Mutating a nanobody against a DUF86 domain-containing protein

The target is a DUF86 domain-containing protein from Actinomycetes.

Target sequence: MTTREQERTVACLRDFLRFSDTAARVIVARGKAAYDADEALRLAAESILHKLGEAVARLPDDFTAANPEVSWRAMKATRNLVAHGCDHVDYDILWAALAHRLPLEAERVRRILDQLSP

Starting nanobody: QLQLVESGGGLVQAGGSLRLSCTASGSAASMGWFRQGPGKEREFVASIAEIFGLEYYADSVKGRFTISRDNAKNTLYLQMNSLKSEDTAVYYCAAARKNVPRGDMNHWGKGTRVTVSS

Folding the sequences together gives this model.
Amino acid sequence: MTTREQERTVACLRDFLRFSDTAARVIVARGKAAYDADEALRLAAESILHKLGEAVARLPDDFTAANPEVSWRAMKATRNLVAHGCDHVDYDILWAALAHRLPLEAERVRRILDQLSP
Amino acid sequence: QLQLVESGGGLVQAGGSLRLSCTASGSAASMGWFRQGPGKEREFVASIAEIFGLEYYADSVKGRFTISRDNAKNTLYLQMNSLKSEDTAVYYCAAARKNVPRGDMNHWGKGTRVTVSS
């Protein structure tokens, strides 16, 4: 991985972690009941997950292959949340992603970033 | 056309286990298992999404059934443990090529029969 590639990779990982922190503060901290009652929170969840997926999509393939402990493919799939047409997103799936899976993945990403930016 | 072929059904005693398989002719974004007991409506059993690999289970099977998928083989599994007579049903594999709401699967297998005897 070149120096320019490493700089872009670090920037992508920082963006990912920033979006992850936002999801925790803005959505997950409000609780499932508030999320179910508030369309604005559900739309925010769509947007945040899309941004997380975009950040993962910008990572070089050799980088993601070298760090298989993170579920890169599964998180990249969150870009499909803004699909054109009649398809709709299951908001319970988005909540589970933000509340139960994202914190685990973000911790793994933080450890990787710490190794790249001592 | 995405085709789904179930296997692994059979007769089993209560308390026993079975593993169902479903081979897909191509990739799918969401896959799941539904079942229809005698004289009953088809009901959701479990699903797994490409987004974070999230698993969802009907309350009646939580803790007893485990869904999983092998994306390299386009194969979905349902491990059914601690089987009860009320689990007797035809089990259908279902899939969608796009991320869709739970229950809005648009590709279906022909089903595999599971009979749980007392």

Nothing here has been assayed: all structures and effects on binding are a model's predictions.

The first design makes L54V and N99K in the binder (numbered sequentially, not by an antibody scheme). L54 rests against I93, A96, A97 and R101 on a helical part of the target, while N99 has no steady partner. Predicted binding is essentially unchanged, so the starting sequence remains the template for further mutations. The shorter valine loses target R101, and K99 only grazes target H88 and V89.

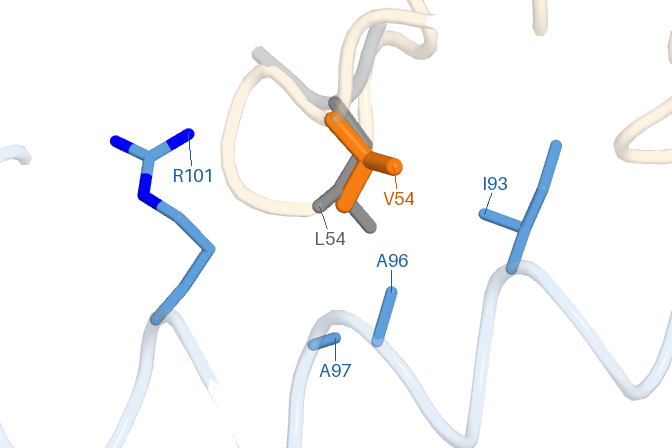
L54V beside target I93, A96, A97 and R101, with the old side chain gray, the new one orange and target residues blue. Throughout, dashed lines are the polar contacts of just the one model drawn; some don't hold up in repeat predictions, and the text doesn't count them.

L54I changes the same leucine, on the same target patch, to its isomer. This is a predicted gain and becomes the template. I54 keeps target I93, A96 and R101, binder A49 now meets target I93, and binder Y56 hydrogen-bonds to the target backbone at D92 and I93. Isoleucine's shape may seat its neighbours better while keeping the reach that valine lacks.

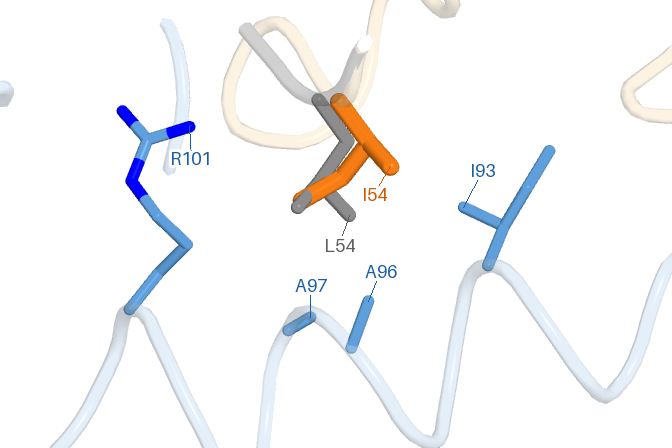
L54I beside target I93, A96, A97 and R101.

Next come F52M and N99I. F52 lies among target M75, T78, A97, R101 and L102, while N99 brushes the target loop at H88 to D90. The result is a predicted loss, and the binder can no longer be placed reliably. Flexible methionine may fill that largely nonpolar pocket less well than a ring, though N99I could share the blame.

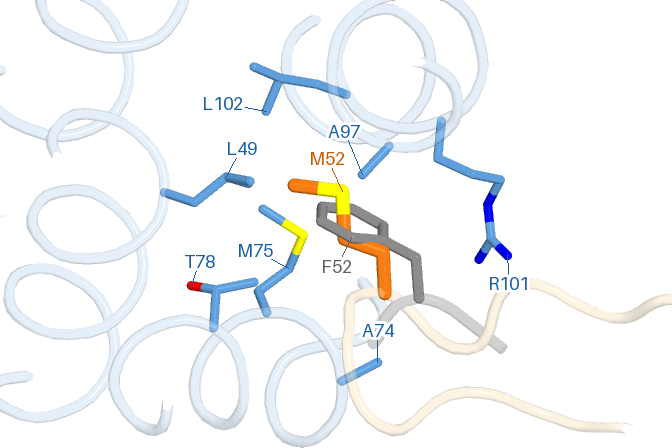
F52M among target M75, T78, A97, R101 and L102.

I51Y and G53K flank that phenylalanine. I51 contacts target T78, L81 and I93, and G53 just reaches target R101. A large predicted loss follows, with no dependable binding geometry. Crowding by two bigger side chains is a plausible cause.

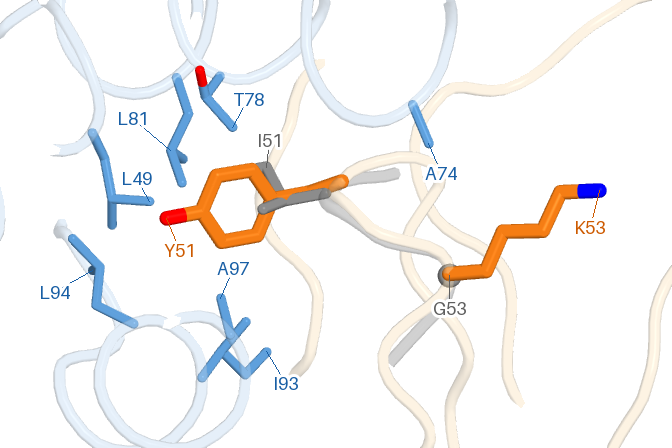
I51Y and G53K near target A74, T78, L81 and I93.

Another design combines I51V, N99W and P101L. I51 touches target T78, L81 and I93, N99 skims the target loop, and P101 sits against target D90. Together they give a predicted loss. V51 retains only target T78, W99 finds target L81, and L101 grazes target I93. The tryptophan perhaps fails to repay the packing given up at the other positions.

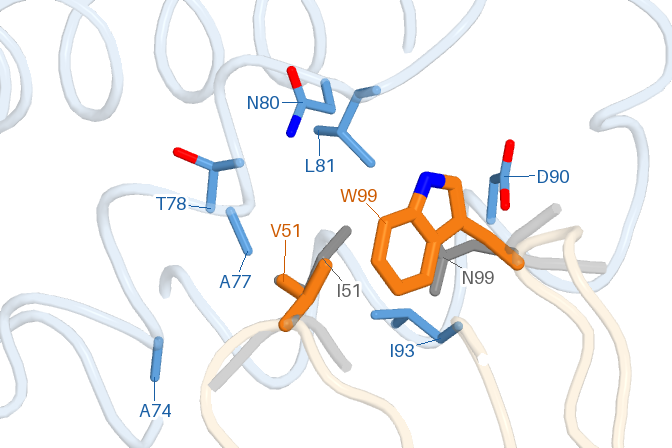
N99W and I51V near target T78, L81, D90 and I93.

A49K and E50L replace residues that lean on target I93 and A77, respectively. The predicted loss is large, and the model finds no convincing placement. A long, charged lysine may fit poorly beside the target's isoleucine, but its effect cannot be separated from that of E50L.

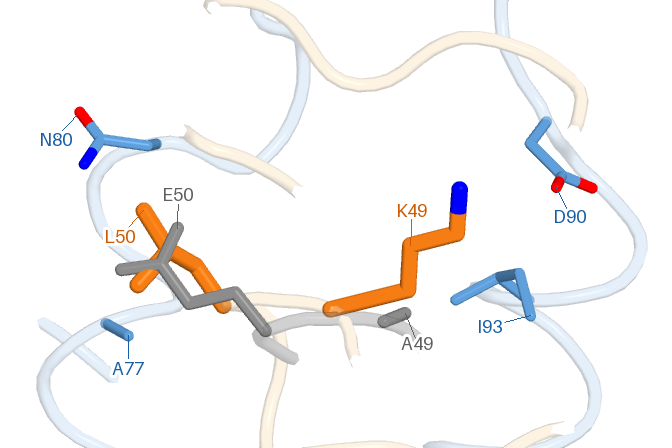
E50L and A49K near target A77, N80, D90 and I93.

K98R alters a lysine that forms a salt bridge with target D87. The prediction hardly moves, and the template keeps K98. Arginine preserves the bridge and adds contact with target H84, so either positive side chain seems adequate here.

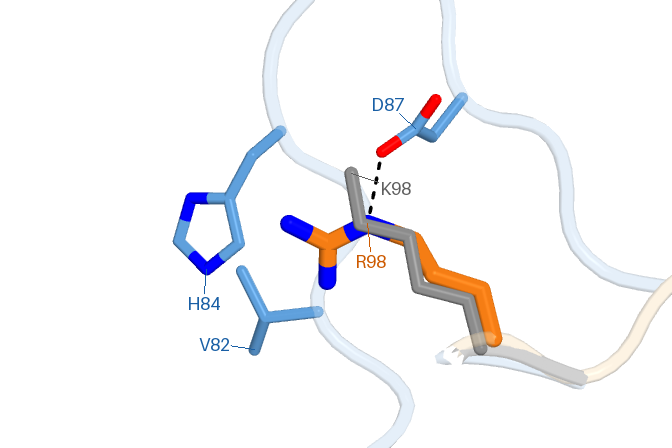
K98R beside target V82, H84 and D87.

F52L and G53R change the ring in the target's M75/L102 pocket and the glycine near target R101. They bring a large predicted loss, with the binder's position left uncertain. Leucine may underfill the pocket, and the new arginine may be repelled by the target's.

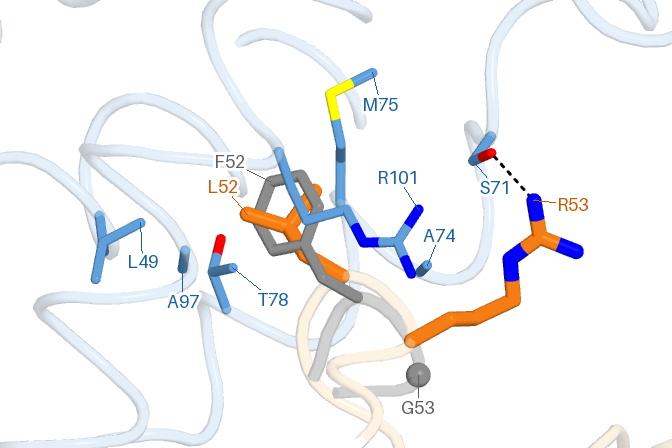
F52L and G53R near target M75, T78, A97 and R101.

F52N is paired with Y56F. F52 occupies its pocket, while Y56 touches target I93 and hydrogen-bonds to the backbone there and at D92. This too is a large predicted loss, without a trustworthy complex. Asparagine is small and polar for the pocket, and phenylalanine lacks tyrosine's hydroxyl, so either could be responsible.

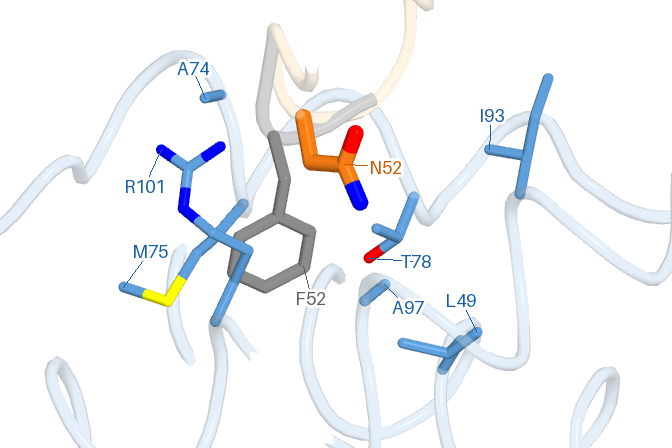
F52N laid onto the earlier design's pose, among target M75, T78, A97 and R101.

G53D, V100I and P101K arrive together. G53 lightly touches target R101, V100 skims target H88 and D90, and P101 rests on target D90. The outcome is a large predicted gain, and all three enter the template. Binder K101 forms a salt bridge with target D92 and a backbone hydrogen bond to target D90. D53 lies near target R73 and R101, and I100 brushes target D90 and I93. Better charge matching at both sites is a likely reason, though no single mutation can be credited.

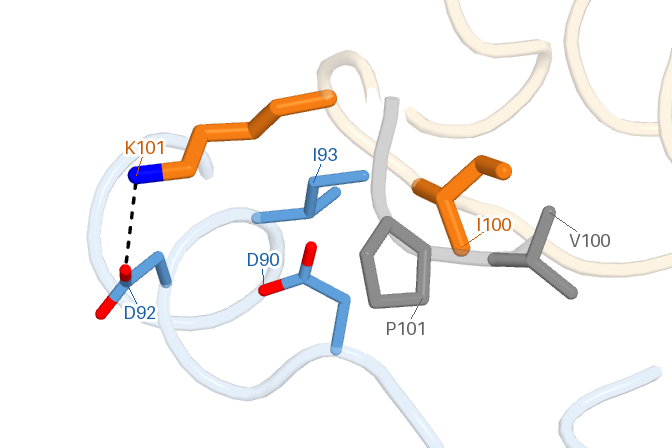
P101K and V100I near target D90, D92 and I93, with the old binder laid onto the new pose.

K98R returns alongside K101S. In this template K98 only grazes target H88, while K101 pairs with target D92. A predicted gain makes this the new template. R98 is still barely engaged, but S101 trades the salt bridge for a side-chain hydrogen bond to target D90 and contact with target I93. That suggests a small polar residue suits this spot, although the mutations are not tested apart here.

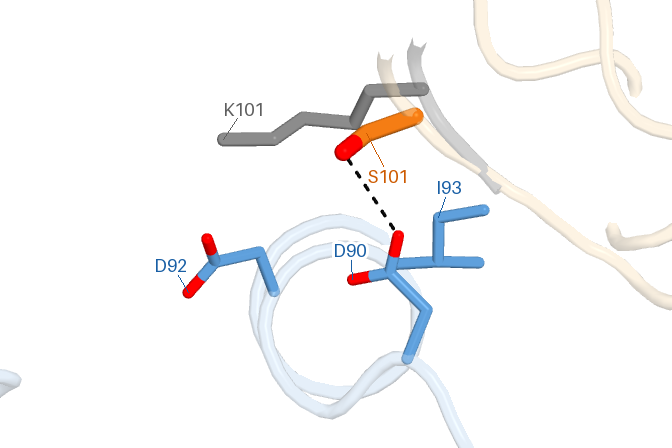
K101S beside target D90, D92 and I93.

A49T and E50W revisit the residues next to target I93 and A77. Predicted binding stays level, and neither is kept. T49 presses on target I93 and W50 reaches target R73, while binder S101 loses its hydrogen bonds to target D90. The added and lost contacts may cancel.

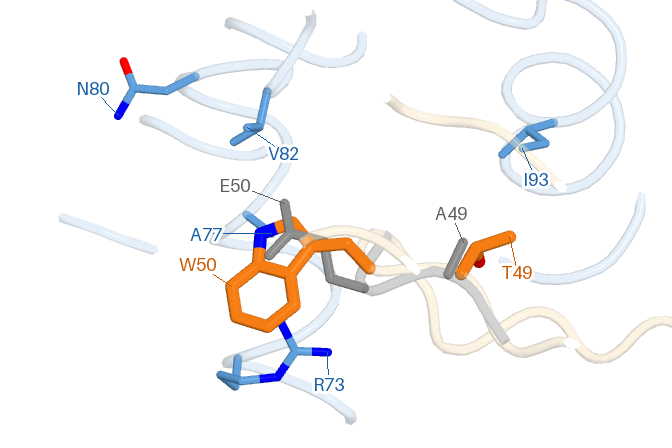
E50W and A49T near target R73, A77 and I93.

R98G, N99G and G103Y all fall in the binder's CDR3 loop. R98 brushes target H88, N99 brushes target D90 and I93, and G103 has no lasting contact. There is no clear predicted change, so the template stands. Y103 finds no partner, and backbone bonds from binder I100 to target H88 and D90 replace the bonds from S101. The removed side chains apparently contribute little at this stage.

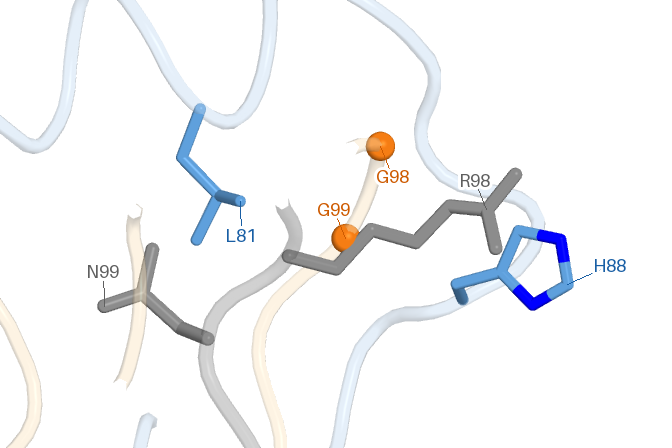
R98G and N99G near target L81 and H88, with the old binder laid onto the new pose.

D53G and R98S replace an aspartate that makes a backbone hydrogen bond to target R101 and an arginine at the edge of target H88. The model returns a predicted loss. G53 lacks that bond, S98 has no steady contact, and binder S101 again lets go of target D90. Removing an acid near the target's arginines may be the greater cost, since glycine at 98 is tolerated in the preceding design.

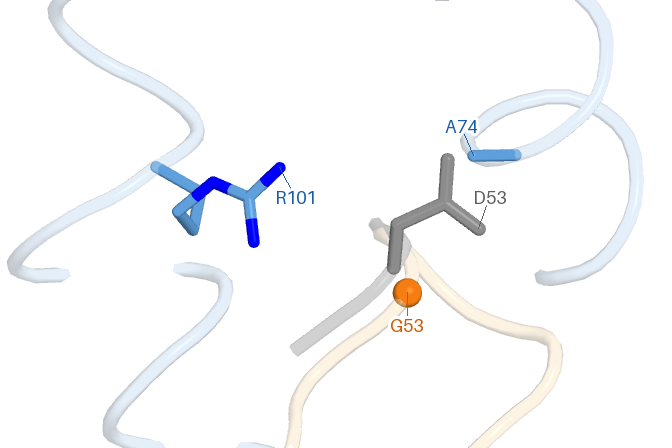
D53G beside target A74 and R101.

N99R and R102K come next. N99 is in slight contact with target D90 and I93, and R102 has no regular partner. The pair yields a predicted gain and is carried forward. K102 forms salt bridges with target D90 and D92 and lies against target I93. R99 rests on target H88, and binder R98 gains a backbone bond with target D87. CDR3 probably benefits from this closer fit to the acidic stretch.

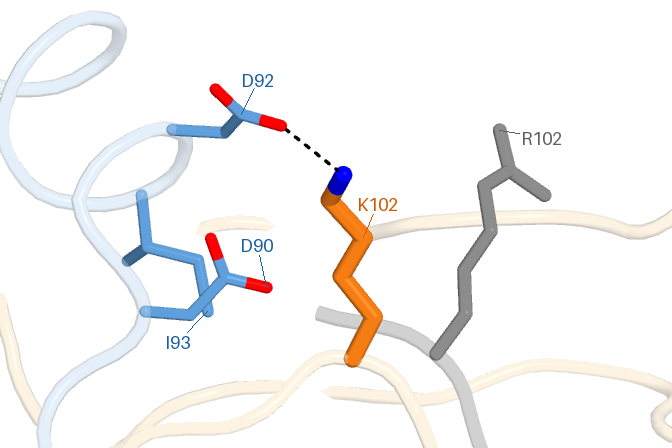
R102K beside target D90, D92 and I93.

E50M and F52E change the glutamate on target A77 and the ring in the pocket. A large predicted loss results. The binder adopts a different pose, with M50 idle and E52 near the like-charged target E69. The cost of burying a charge in a nonpolar pocket could explain the move.

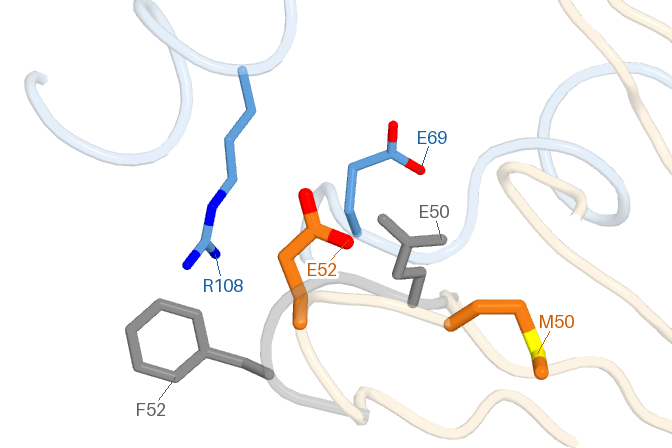
F52E and E50M with target E69 and R108, the old binder laid onto the new pose.

I100L swaps a residue that contacts target V89 and I93 and pairs backbone to backbone with target H88 and D90. The prediction is neutral, and I100 stays. Leucine reproduces all these contacts, so the branching pattern seems unimportant here.

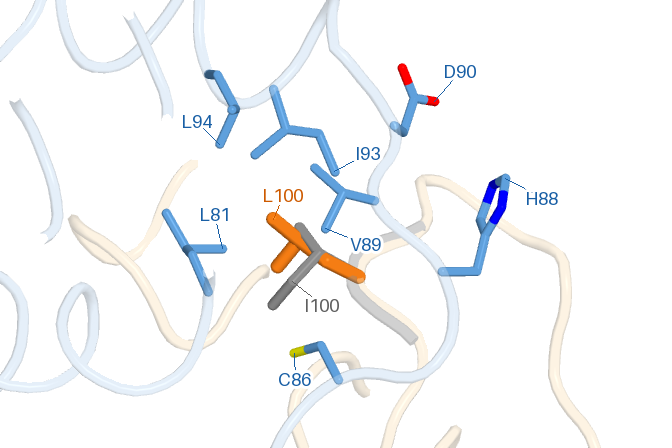
I100L among target H88, V89, D90 and I93.

E50R is combined with R98G and R99G. E50 touches target A77, R98 now has a salt bridge to target D87 plus backbone bonds to target D87 and H88, and R99 lies on that histidine. The predicted loss is large. R50 still meets target A77, but the glycines only skim the loop, and binder K102 loses its bridge to target D90. Glycines may cost more than before because these positions are now engaged, and the charge reversal at 50 may add to it.

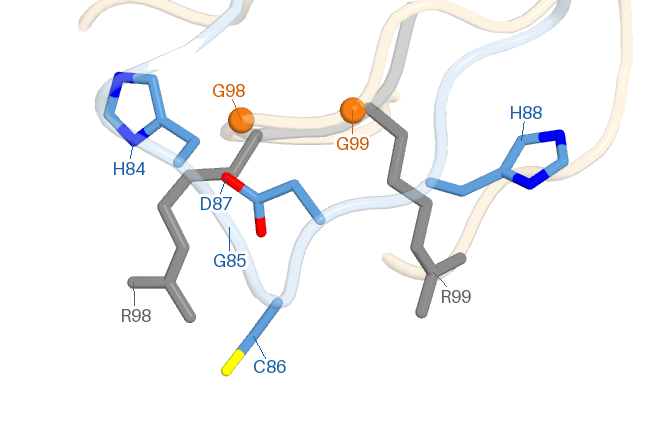
R98G and R99G along target H84 to H88.

I54V, R98G and S101R involve both binding loops. I54 sits on target I93, A96, A97 and R101, R98 holds target D87 and H88, and S101 grazes target D90 and I93. This gives a large predicted loss. V54 no longer reaches target R101, G98 disengages, and the binder's new R101 meets target H88. Binder I100 also loses its backbone bonds. Since valine at 54 is tolerated earlier, disruption of CDR3 is the likelier cause.

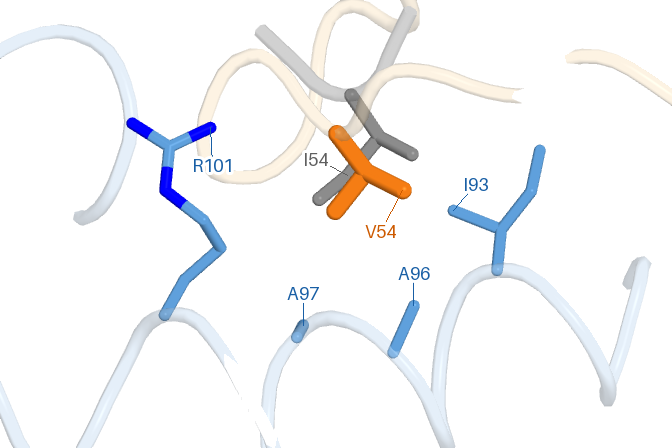
I54V beside target I93, A96, A97 and R101.

The best design is the template produced by N99R and R102K. Relative to the start it carries G53D, L54I, K98R, N99R, V100I, P101S and R102K, for a large predicted gain and a confidently modelled interface.

Final sequence: QLQLVESGGGLVQAGGSLRLSCTASGSAASMGWFRQGPGKEREFVASIAEIFDIEYYADSVKGRFTISRDNAKNTLYLQMNSLKSEDTAVYYCAAARRRISKGDMNHWGKGTRVTVSS

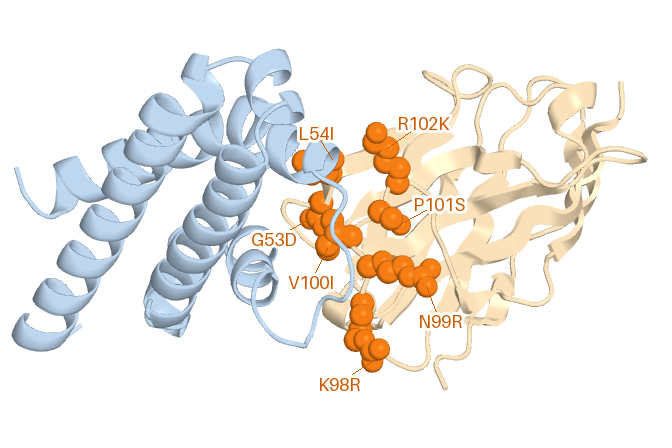
The whole final complex, with the target pale blue, the binder pale orange and side chains that differ from the start as orange spheres.

Against the target's helices, the predictions favor phenylalanine at binder position 52, in the pocket lined by target L49, M75, T78, A97, R101 and L102. Around it they favor isoleucines at 51 and 54, a small residue at 49 and tyrosine at 56, all touching target I93. Aspartate at 53 supplies a salt bridge to target R73.

Along the target's acidic loop, they favor a positive CDR3 that pairs backbone to backbone: R98 at target D87, R99 on target H88, isoleucine or leucine at 100, serine at 101, and K102 between target D90 and D92. The changes to avoid, each seen only in combination with others, are replacing F52, resizing I51, putting positive charge at 49, 50 or 53, and cutting 98 and 99 down to glycine once they grip the loop.